Substitutions in a nanobody modelled against holo-[acyl-carrier-protein] synthase

The target was bacterial holo-[acyl-carrier-protein] synthase, with the sequence: MIYGIGIDLVRISRIDAAIDRHGDRFAQRILSDHELTQYAANRRRAQFVAKHFAAKEALLKALGTGLRMGIQWRHMEVRNNTLGKPYLVCGGRVQELFDEHSITASFLSLSDEDEYAAAFVTLVCGRS

The starting nanobody, numbered sequentially along its chain, was: QVQLQESGGGLVQAGSSLRLACAATGSTVPIAAFGWYRQAPGKQRGMVAIIDDPRYTIYADSVKGRFTISRDNAKNTVYLQMNSLKPEDTATYYCHALSEVRSGSSVVIFFYWGQGTQVTVSS

Predicted structure:
Amino acid sequence: MIYGIGIDLVRISRIDAAIDRHGDRFAQRILSDHELTQYAANRRRAQFVAKHFAAKEALLKALGTGLRMGIQWRHMEVRNNTLGKPYLVCGGRVQELFDEHSITASFLSLSDEDEYAAAFVTLVCGRS
Amino acid sequence: QVQLQESGGGLVQAGSSLRLACAATGSTVPIAAFGWYRQAPGKQRGMVAIIDDPRYTIYADSVKGRFTISRDNAKNTVYLQMNSLKPEDTATYYCHALSEVRSGSSVVIFFYWGQGTQVTVSS
């Protein structure tokens, strides 16, 4: 059963401007420790941040909470499996909300073009 | 299995210097990026410095100008030179590493953490 869905679009030039204005501090606010180390190694940092920001925004939309109820950016992490497929790793307050609503799985799709990063998240719940 | 071993921590007076080292062993691929993170008691772990290959660096504002991250790729080792130490720098310092393995058209990413080394700065 689908608990919720979320989609987010991020203009990459907006992320470029944020990085130009604030330096790496912008990425430090949004990215987990693992993501931040990956960001430092990435040749297209604005594109990387845009995709990860879009993924986290899409997750928050699928939950229907926004960045509220004690949710922090560090509770959400984008990783890639052995085939390069992106997926979400959730912890802290996000995981507590997953448990409270019987959310058993999350699915993530990312796409980007020259100007935009797009993310789509589906949350699946079980019947108890 | 990649393992990270930190060394160089200790107890020092404010204004002193320390050099941390972290050696990566068991890696079959180059380490793409190293980082130093720290956690004081009751606080959230935070980034101190990150270095990629080829030497792009990121520093936390609180350590800029005082700390320098460097790496020796031949030894698979990252260093943190900590100058002008303050009591606020007291924390457990953790080494972090990212390795990348190309699999077909995809890149597989692995993350590693050290066990930490204590740095204590007395006033």
């Amino acid at each position: 059963m689908i608990y919720g869905i979320g989609i987010d679009l991020v203009r990459i030039s907006r992320i470029d401007a944020a990085i130009d204005r604030h330096g790496d501090r912008f990425a430090q606010r949004i990215l987990s420790d693992h993501e931040l180390t990956q960001y430092a190694a990435n040749r297209r940092r604005a594109q990387f941040v845009a995709k990860h920001f879009a993924a986290k925004e899409a997750l928050l939309k699928a939950l229907g909470t926004g960045l509220r109820m004690g949710i922090q950016w560090r509770h959400m992490e984008v990783r890639n499996n052995t085939l390069g497929k992106p997926y979400l790793v959730c912890g802290g307050r996000v995981q507590e909300l997953f448990d409270e609503h019987s959310i058993t799985a999350s699915f993530l799709s990312l796409s980007d073009e020259d100007e935009y990063a797009a993310a789509f998240v589906t949350l699946v719940c079980g019947r108890s | 299995q990649v393992q990270l071993q930190e060394s160089g921590g200790g107890l020092v007076q404010a204004g002193s210097s320390l050099r941390l080292a972290c050696a990566a062993t068991g890696s079959t691929v180059p380490i793409a990026a190293f980082g130093w993170y720290r956690q004081a008691p009751g606080k959230q772990r935070g980034m101190v410095a990150i270095i990629d290959d080829p030497r792009y660096t990121i520093y936390a504002d609180s350590v800029k100008g005082r700390f320098t991250i460097s790496r020796d790729n031949a030894k698979n080792t990252v260093y943190l030179q900590m100058n002008s130490l303050k009591p606020e720098d007291t924390a457990t310092y953790y080494c972090h590493a990212l390795s990348e393995v190309r699999s077909g058209s995809s890149v597989v990413i692995f993350f590693y953490w050290g066990q930490g080394t204590q740095v204590t700065v007395s006033s």

Every structure and binding outcome described here came from prediction, and none was measured.

The first step was Leu98Tyr in the binder's CDR3, where leucine had rested against Thr37 and Gln38 of a target helix. The substitution raised the predicted affinity and was carried forward. Tyrosine kept those contacts and also reached the target's Ala41, although the binder's Ile109 lost its packing against Gln38. The larger, flat side chain probably covered more of the helix face.

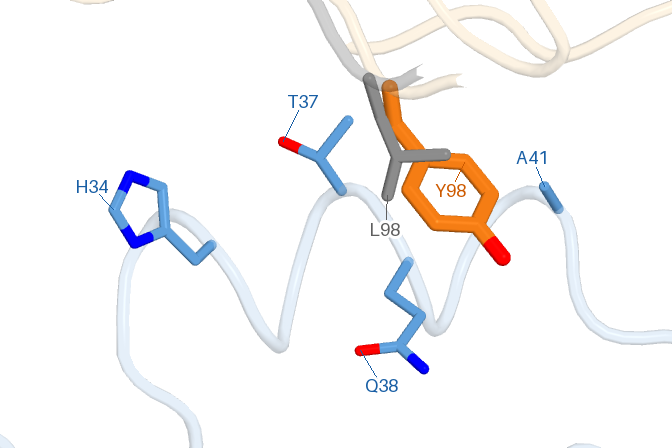
Leu98Tyr beside target His34, Thr37, Gln38 and Ala41, with the old side chain in gray, the new one in orange and target residues in blue. The close-ups each come from a single predicted structure, whose polar contacts are dashed; the text follows the consensus of the predictions, so the two can differ.

The second step, Tyr98Phe, removed the hydroxyl from the ring lying over the target's Thr37, Gln38 and Ala41. Under this substitution the computed affinity hardly moved, and tyrosine was retained. Phenylalanine touched the same residues, suggesting that the ring supplied the benefit and the hydroxyl added little.

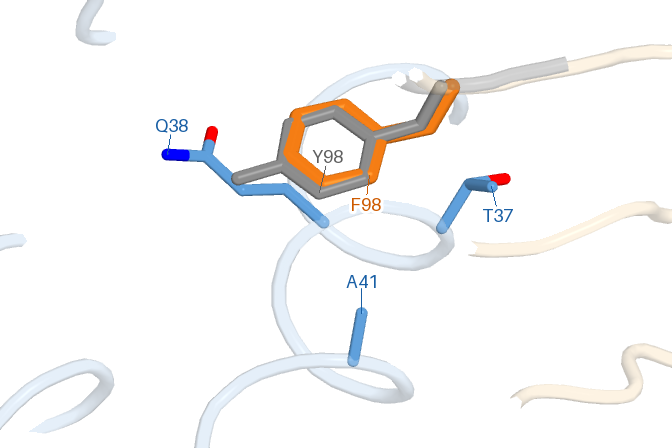
Tyr98Phe with target Thr37, Gln38 and Ala41.

Next, Tyr98Asn was combined with Phe111Glu, replacing both that ring and a second CDR3 ring that lay against the target's His34. For this pair, binding was expected to fall sharply, and it was set aside. The binder could no longer be placed reliably on the target. Exchanging aromatic surface for polar and charged groups plausibly undermined the packing, but this step could not apportion the loss.

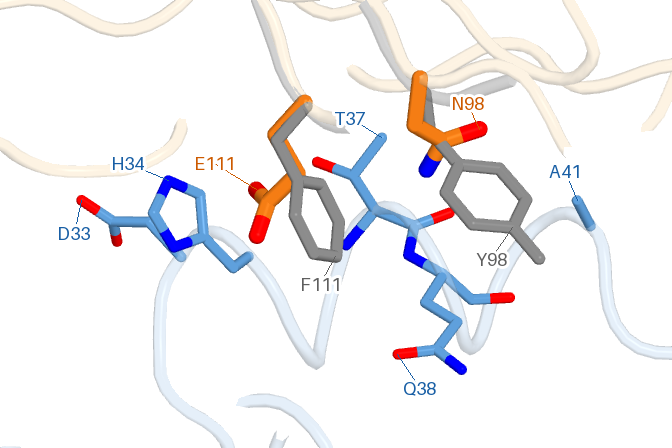
Tyr98Asn and Phe111Glu, superimposed on the earlier pose, with target Asp33, His34, Thr37, Gln38 and Ala41.

Tyr98Asn was then made alone, again replacing the ring over the target's Thr37, Gln38 and Ala41. With it included, the binder was predicted to fall far short of the best design so far, and it was discarded. Once more no dependable complex emerged, so this substitution was sufficient for a severe loss. Asparagine was probably too short and polar to cover a patch that leucine, phenylalanine and tyrosine had all occupied.

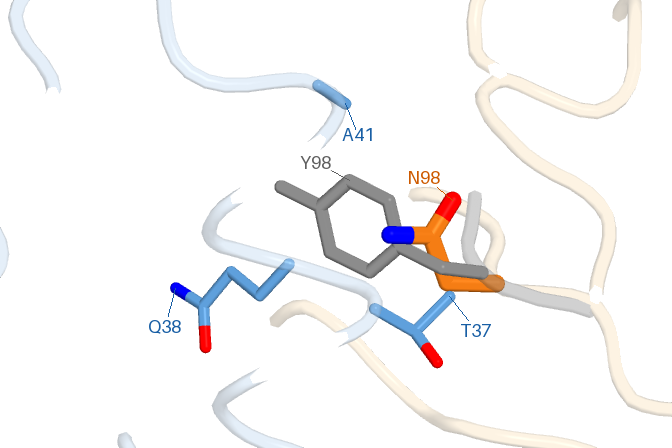
Tyr98Asn, superimposed on the earlier pose, with target Thr37, Gln38 and Ala41.

The fifth step paired Pro30Arg in CDR1 with Asp52Asn in CDR2. The proline had no lasting contact with the target, whereas the aspartate touched target Ala41 and formed a salt bridge with target Arg45. Afterwards the modelled binder held the target more tightly than the best design so far, and both substitutions were adopted. Arg30 also made no persistent contact, while Asn52 exchanged the salt bridge for a hydrogen bond to the backbone of target Ala40. A neutral amide can donate to a backbone carbonyl and costs less to bury than a carboxylate, which may have helped, although an indirect contribution from Arg30 could not be excluded.

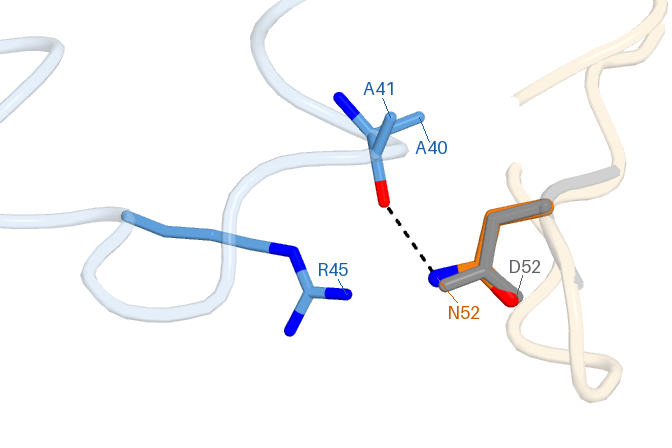
Asp52Asn with target Ala40, Ala41 and Arg45.

Asn52Gln and Tyr56Leu followed, both in CDR2. Asn52 had bonded to the backbone of target Ala40, and Tyr56 had hydrogen-bonded to target Asp24 while lying against it and target Arg45. According to the prediction, the pair made the binder much worse at holding the target, and it was not kept. The longer Gln52 shifted its bond to the backbone of Ala41 and packed there, Leu56 had no stable contact, and the binder's Ile109 met target Asn80. Either the shifted bond or the lost contacts at position 56 could have been responsible.

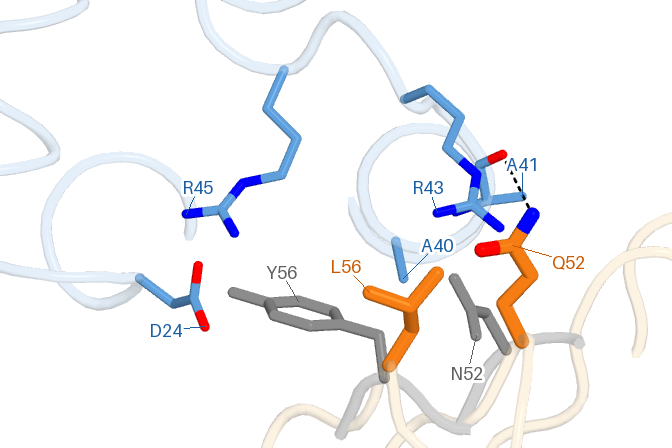
Asn52Gln and Tyr56Leu with target Asp24, Ala40, Ala41, Arg43 and Arg45.

The seventh step combined Ile50His in CDR2 with Phe111Ser in CDR3. The isoleucine had sat against the target's Leu36 and Ala40, and the phenylalanine against its His34 and Gln38. These substitutions greatly lowered the predicted affinity and were dropped. No trustworthy binding arrangement was found. A polar imidazole may have suited the nonpolar patch poorly, and serine offered little surface in place of a ring, but the effects were not separated.

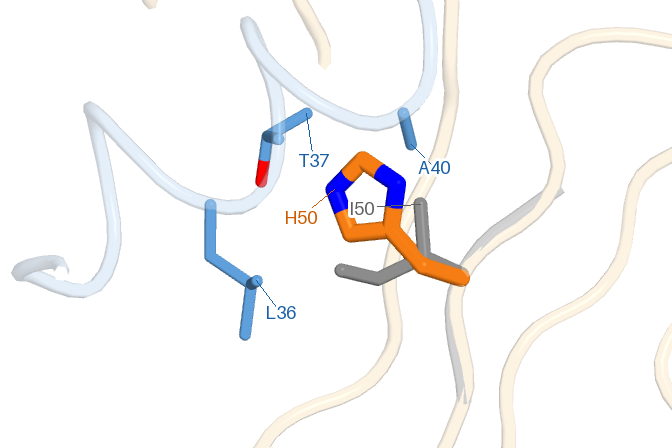
Ile50His, superimposed on the earlier pose, with target Leu36, Thr37 and Ala40.

His96Gln and Tyr98Thr then altered CDR3, where the histidine both touched and hydrogen-bonded to target Thr37, and the tyrosine spanned Thr37, Gln38 and Ala41. Under this pair the computed affinity moved steeply downward, and neither was retained. The binder's position on the target became uncertain. Given the result with asparagine, a small polar residue at position 98 could have explained the loss, leaving the effect of Gln96 unknown.

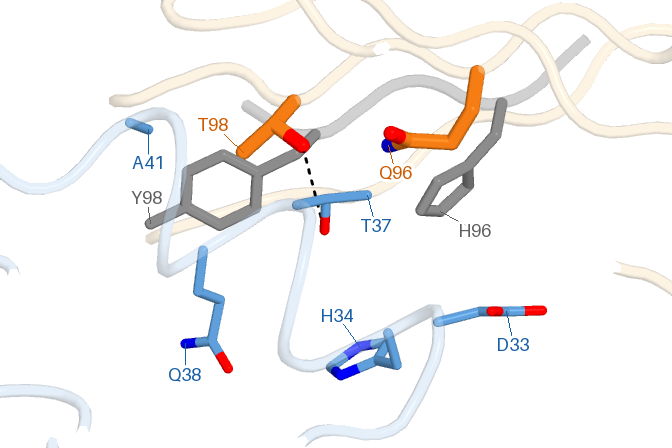
Tyr98Thr and His96Gln with target Asp33, His34, Thr37, Gln38 and Ala41.

The ninth step made Ile58Phe and Tyr59Val in CDR2. Ile58 had fitted against the target's Asp24, Tyr39 and Ala40, while Tyr59 only grazed its Gln28. Binding was expected to fall substantially, and the variant was set aside. Phe58 kept Asp24 but exchanged Tyr39 and Ala40 for Leu36, and Val59 made no consistent contact. Nearby, the binder's Tyr56 gained target Ala40 and its Met47 lost target Gln28. The rearrangement suggested that the ring was too bulky for the isoleucine's site, though the valine may have contributed.

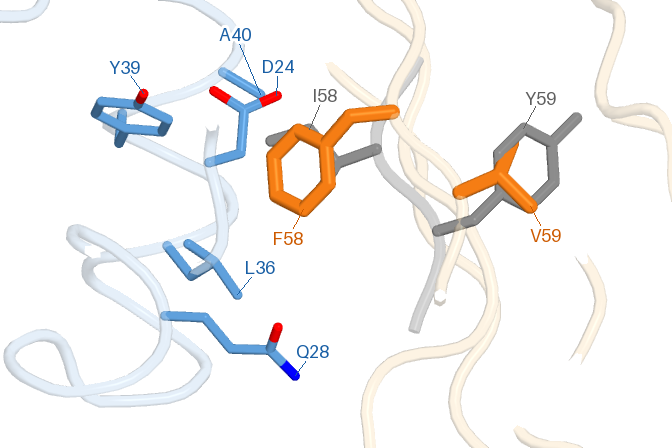
Ile58Phe and Tyr59Val with target Asp24, Gln28, Leu36, Tyr39 and Ala40.

Pro54Arg in CDR2 was next combined with Val108Gln in CDR3. The proline had no regular contact with the target, and the valine just brushed target Thr82. With both included, the binder was predicted to outbind the best design so far, and they were carried forward. Arg54 hydrogen-bonded to the backbone of target Ala41 and lay along target Arg43, while Gln108 settled against Thr82. The longer side chains apparently extended the interface to target loops, enough to outweigh any repulsion between Arg54 and the target's nearby Arg43 and Arg45. Neither could be credited individually.

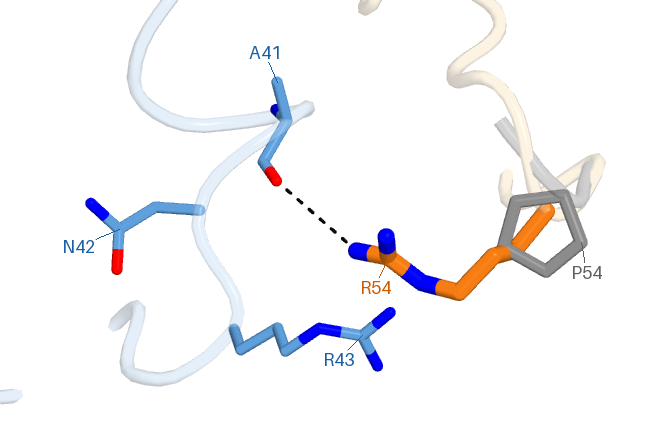
Pro54Arg with target Ala41, Asn42 and Arg43.

The eleventh step introduced Ala33Gly in CDR1 and Ile50Thr in CDR2. The alanine lightly touched the target's Thr37 and Ala41, and the isoleucine covered its Leu36, Thr37 and Ala40. Afterwards the modelled binder held the target far more loosely than the best design so far, and the pair was discarded. The prediction settled on no reliable complex. Like histidine earlier, threonine brought polarity to a largely nonpolar patch, although added flexibility from glycine may also have mattered.

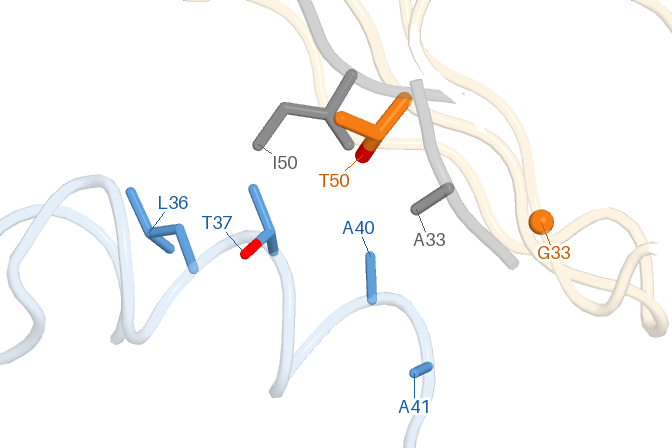
Ile50Thr and Ala33Gly with target Leu36, Thr37, Ala40 and Ala41.

Asn52Ser was then made alone, replacing the amide bonded to the backbone of target Ala40. According to the prediction, it left the binder about equally able to hold the target, and asparagine stayed. Serine lost that bond but touched target Ala41. Elsewhere, the binder's Ile58 reached target Gln28, and its Val107 formed a main-chain hydrogen bond with target Thr82. The bond to Ala40 therefore seemed replaceable, and being small and neutral may have mattered more at this position.

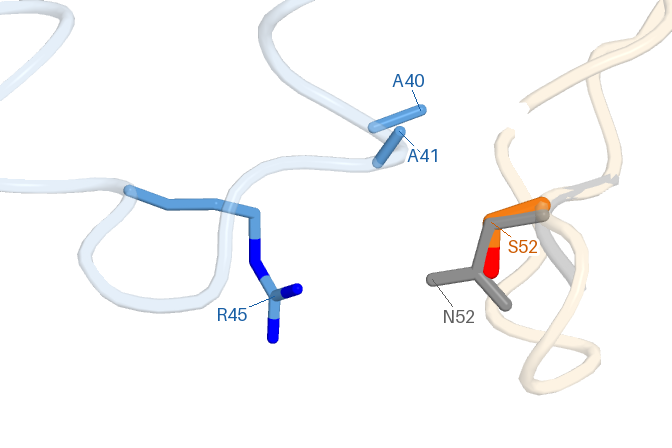
Asn52Ser with target Ala40, Ala41 and Arg45.

The thirteenth step paired Arg54Tyr with His96Pro. The arginine had bonded to the backbone of target Ala41 and lain along target Arg43, and the histidine had bonded to target Thr37. The pair markedly lowered the predicted affinity and was dropped. Tyr54 retained only the packing with Arg43, and Pro96 scarcely reached Thr37. The binder's Ala33 and Phe111 gained contact with target Ala41 and Thr37, respectively, but its framework Trp113 lost its hold on target Asp33 and His34. Proline may have distorted the base of CDR3, adding to the cost of the hydrogen bonds lost at the substituted positions.

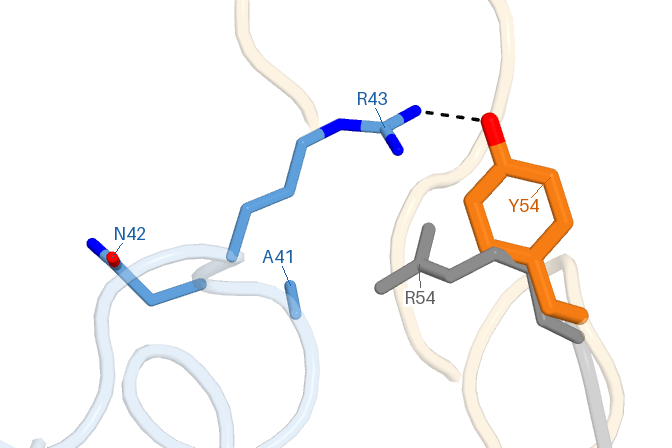
Arg54Tyr with target Ala41, Asn42 and Arg43.

Tyr98Phe was next made together with Ile109Met in CDR3. The tyrosine covered the target's Thr37, Gln38 and Ala41, while the isoleucine only skimmed its Gln38 and Asn80. Binding was expected to hold at about the same level, and the design was left as it was. Phenylalanine again preserved the ring's contacts, Met109 leaned on Asn80, and the binder's Val107 made a main-chain bond with target Thr82. These additions at the edge of the interface apparently brought little net benefit.

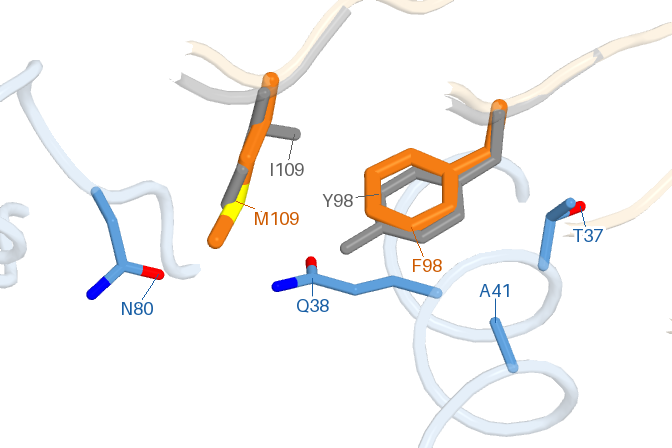
Tyr98Phe and Ile109Met with target Thr37, Gln38, Ala41 and Asn80.

The fifteenth step made Tyr56Asn and Ile58Arg. The tyrosine had bonded to target Asp24 and rested on target Arg45, and the isoleucine had touched the target's Asp24, Tyr39 and Ala40. With these included, the binder was predicted to underperform the best design so far by a wide margin, and neither was kept. Asn56 made no lasting contact. Arg58 formed a salt bridge with Asp24, but it left Tyr39 and Ala40 and pressed against the like-charged target Arg45. As with phenylalanine, lost packing at position 58 was a plausible cause, though it was not isolated.

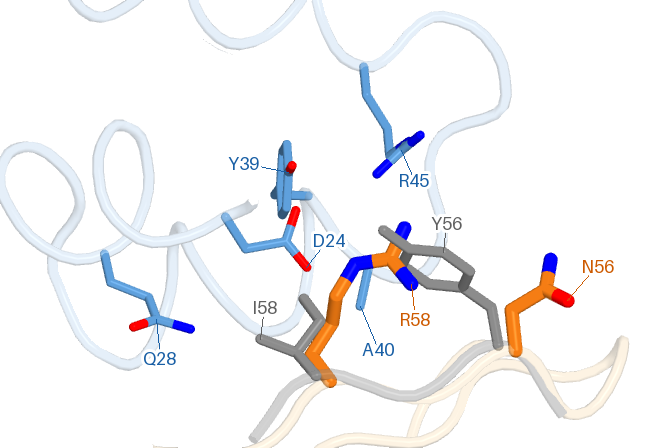
Ile58Arg and Tyr56Asn with target Asp24, Gln28, Tyr39, Ala40 and Arg45.

Tyr98Leu and Phe111Asp then replaced the CDR3 rings lying on the target's Thr37, Gln38 and Ala41 and on its His34, respectively. Afterwards the modelled binder held the target more loosely than the best design so far, and the variant was set aside. Leu98 no longer reached Ala41, and although Asp111 hydrogen-bonded to His34, the binder's Trp113 lost its bond and packing there. New contacts from the binder's Ala33 to target Ala41 and its Gln108 to the backbone of target Thr82 did not compensate. Reversing the first step probably explained at least part of the decline.

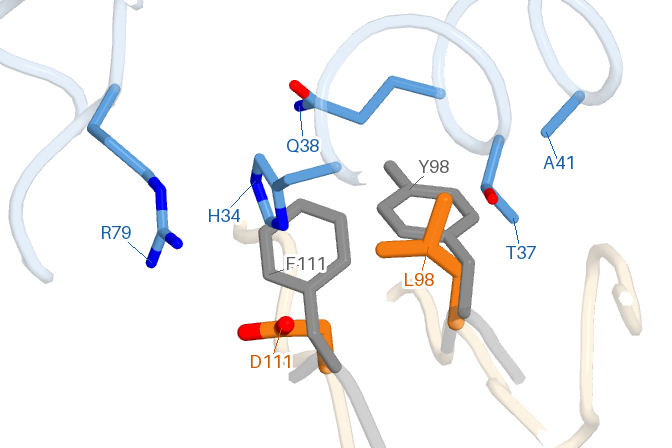
Tyr98Leu and Phe111Asp with target His34, Thr37, Gln38, Ala41 and Arg79.

The seventeenth step combined Tyr56Gln and Tyr59Gln. Tyr56 had bonded to target Asp24 and lain on target Arg45, while Tyr59 had marginal contact with target Gln28. According to the prediction, the pair made the binder neither clearly better nor worse at holding the target, and it was not adopted. Gln56 lost the bond and only brushed Arg45, while Gln59 still grazed Gln28. The contacts did not explain this tolerance, but it suggested that Tyr56 was dispensable and that the earlier losses involving it may have owed more to positions 52 and 58.

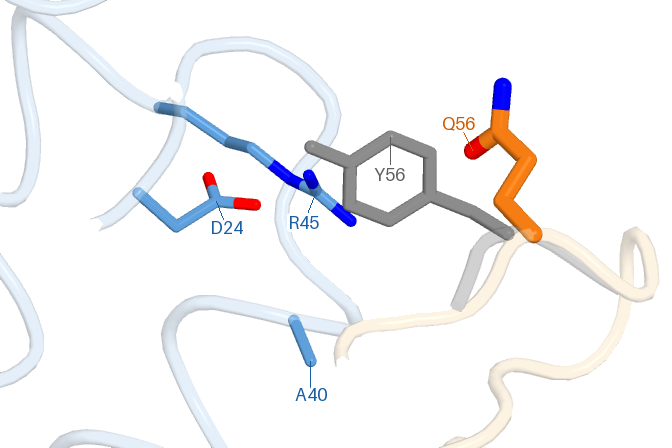
Tyr56Gln with target Asp24, Ala40 and Arg45.

The best design overall came from the tenth step and carried Pro30Arg, Asp52Asn, Pro54Arg, Leu98Tyr and Val108Gln. It was predicted to bind far better than the starting nanobody, with a confidently modelled interface. Its sequence was: QVQLQESGGGLVQAGSSLRLACAATGSTVRIAAFGWYRQAPGKQRGMVAIINDRRYTIYADSVKGRFTISRDNAKNTVYLQMNSLKPEDTATYYCHAYSEVRSGSSVQIFFYWGQGTQVTVSS

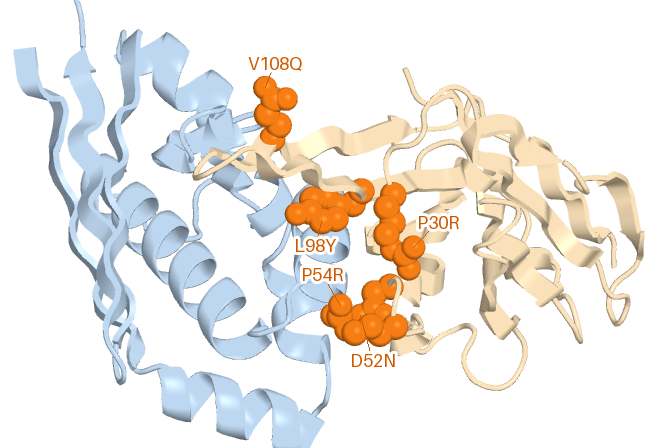
The final complex, with the target in pale blue, the binder in pale orange and side chains differing from the start as orange spheres.

Taken together, the predictions favored a binder that covered the target helix from Asp33 to Ala41. The clearest preference was for an aromatic ring at binder position 98, over target Thr37, Gln38 and Ala41. Paired substitutions gave weaker support for keeping isoleucine at positions 50 and 58 on the nonpolar surface around target Ala40, His96 against target Thr37, and Phe111 with Trp113 against target His34. Position 52 accepted a small neutral residue, asparagine or serine, and the long side chains of Arg54 and Gln108 were favored together at the margins. The final interface also retained unvaried framework contacts, from binder Tyr37 and Arg45 to target Asp33, binder Gln44 to target Arg74, and binder Asp61 to target Arg25.

Positions 56, 59 and 109 tolerated some change. The predictions disfavored small polar residues at position 98 and, less certainly, polar residues at 50, bulky or charged ones at 58, proline at 96 and loss of the ring at 111. They gave no support to trading close packing on this helix for a new salt bridge.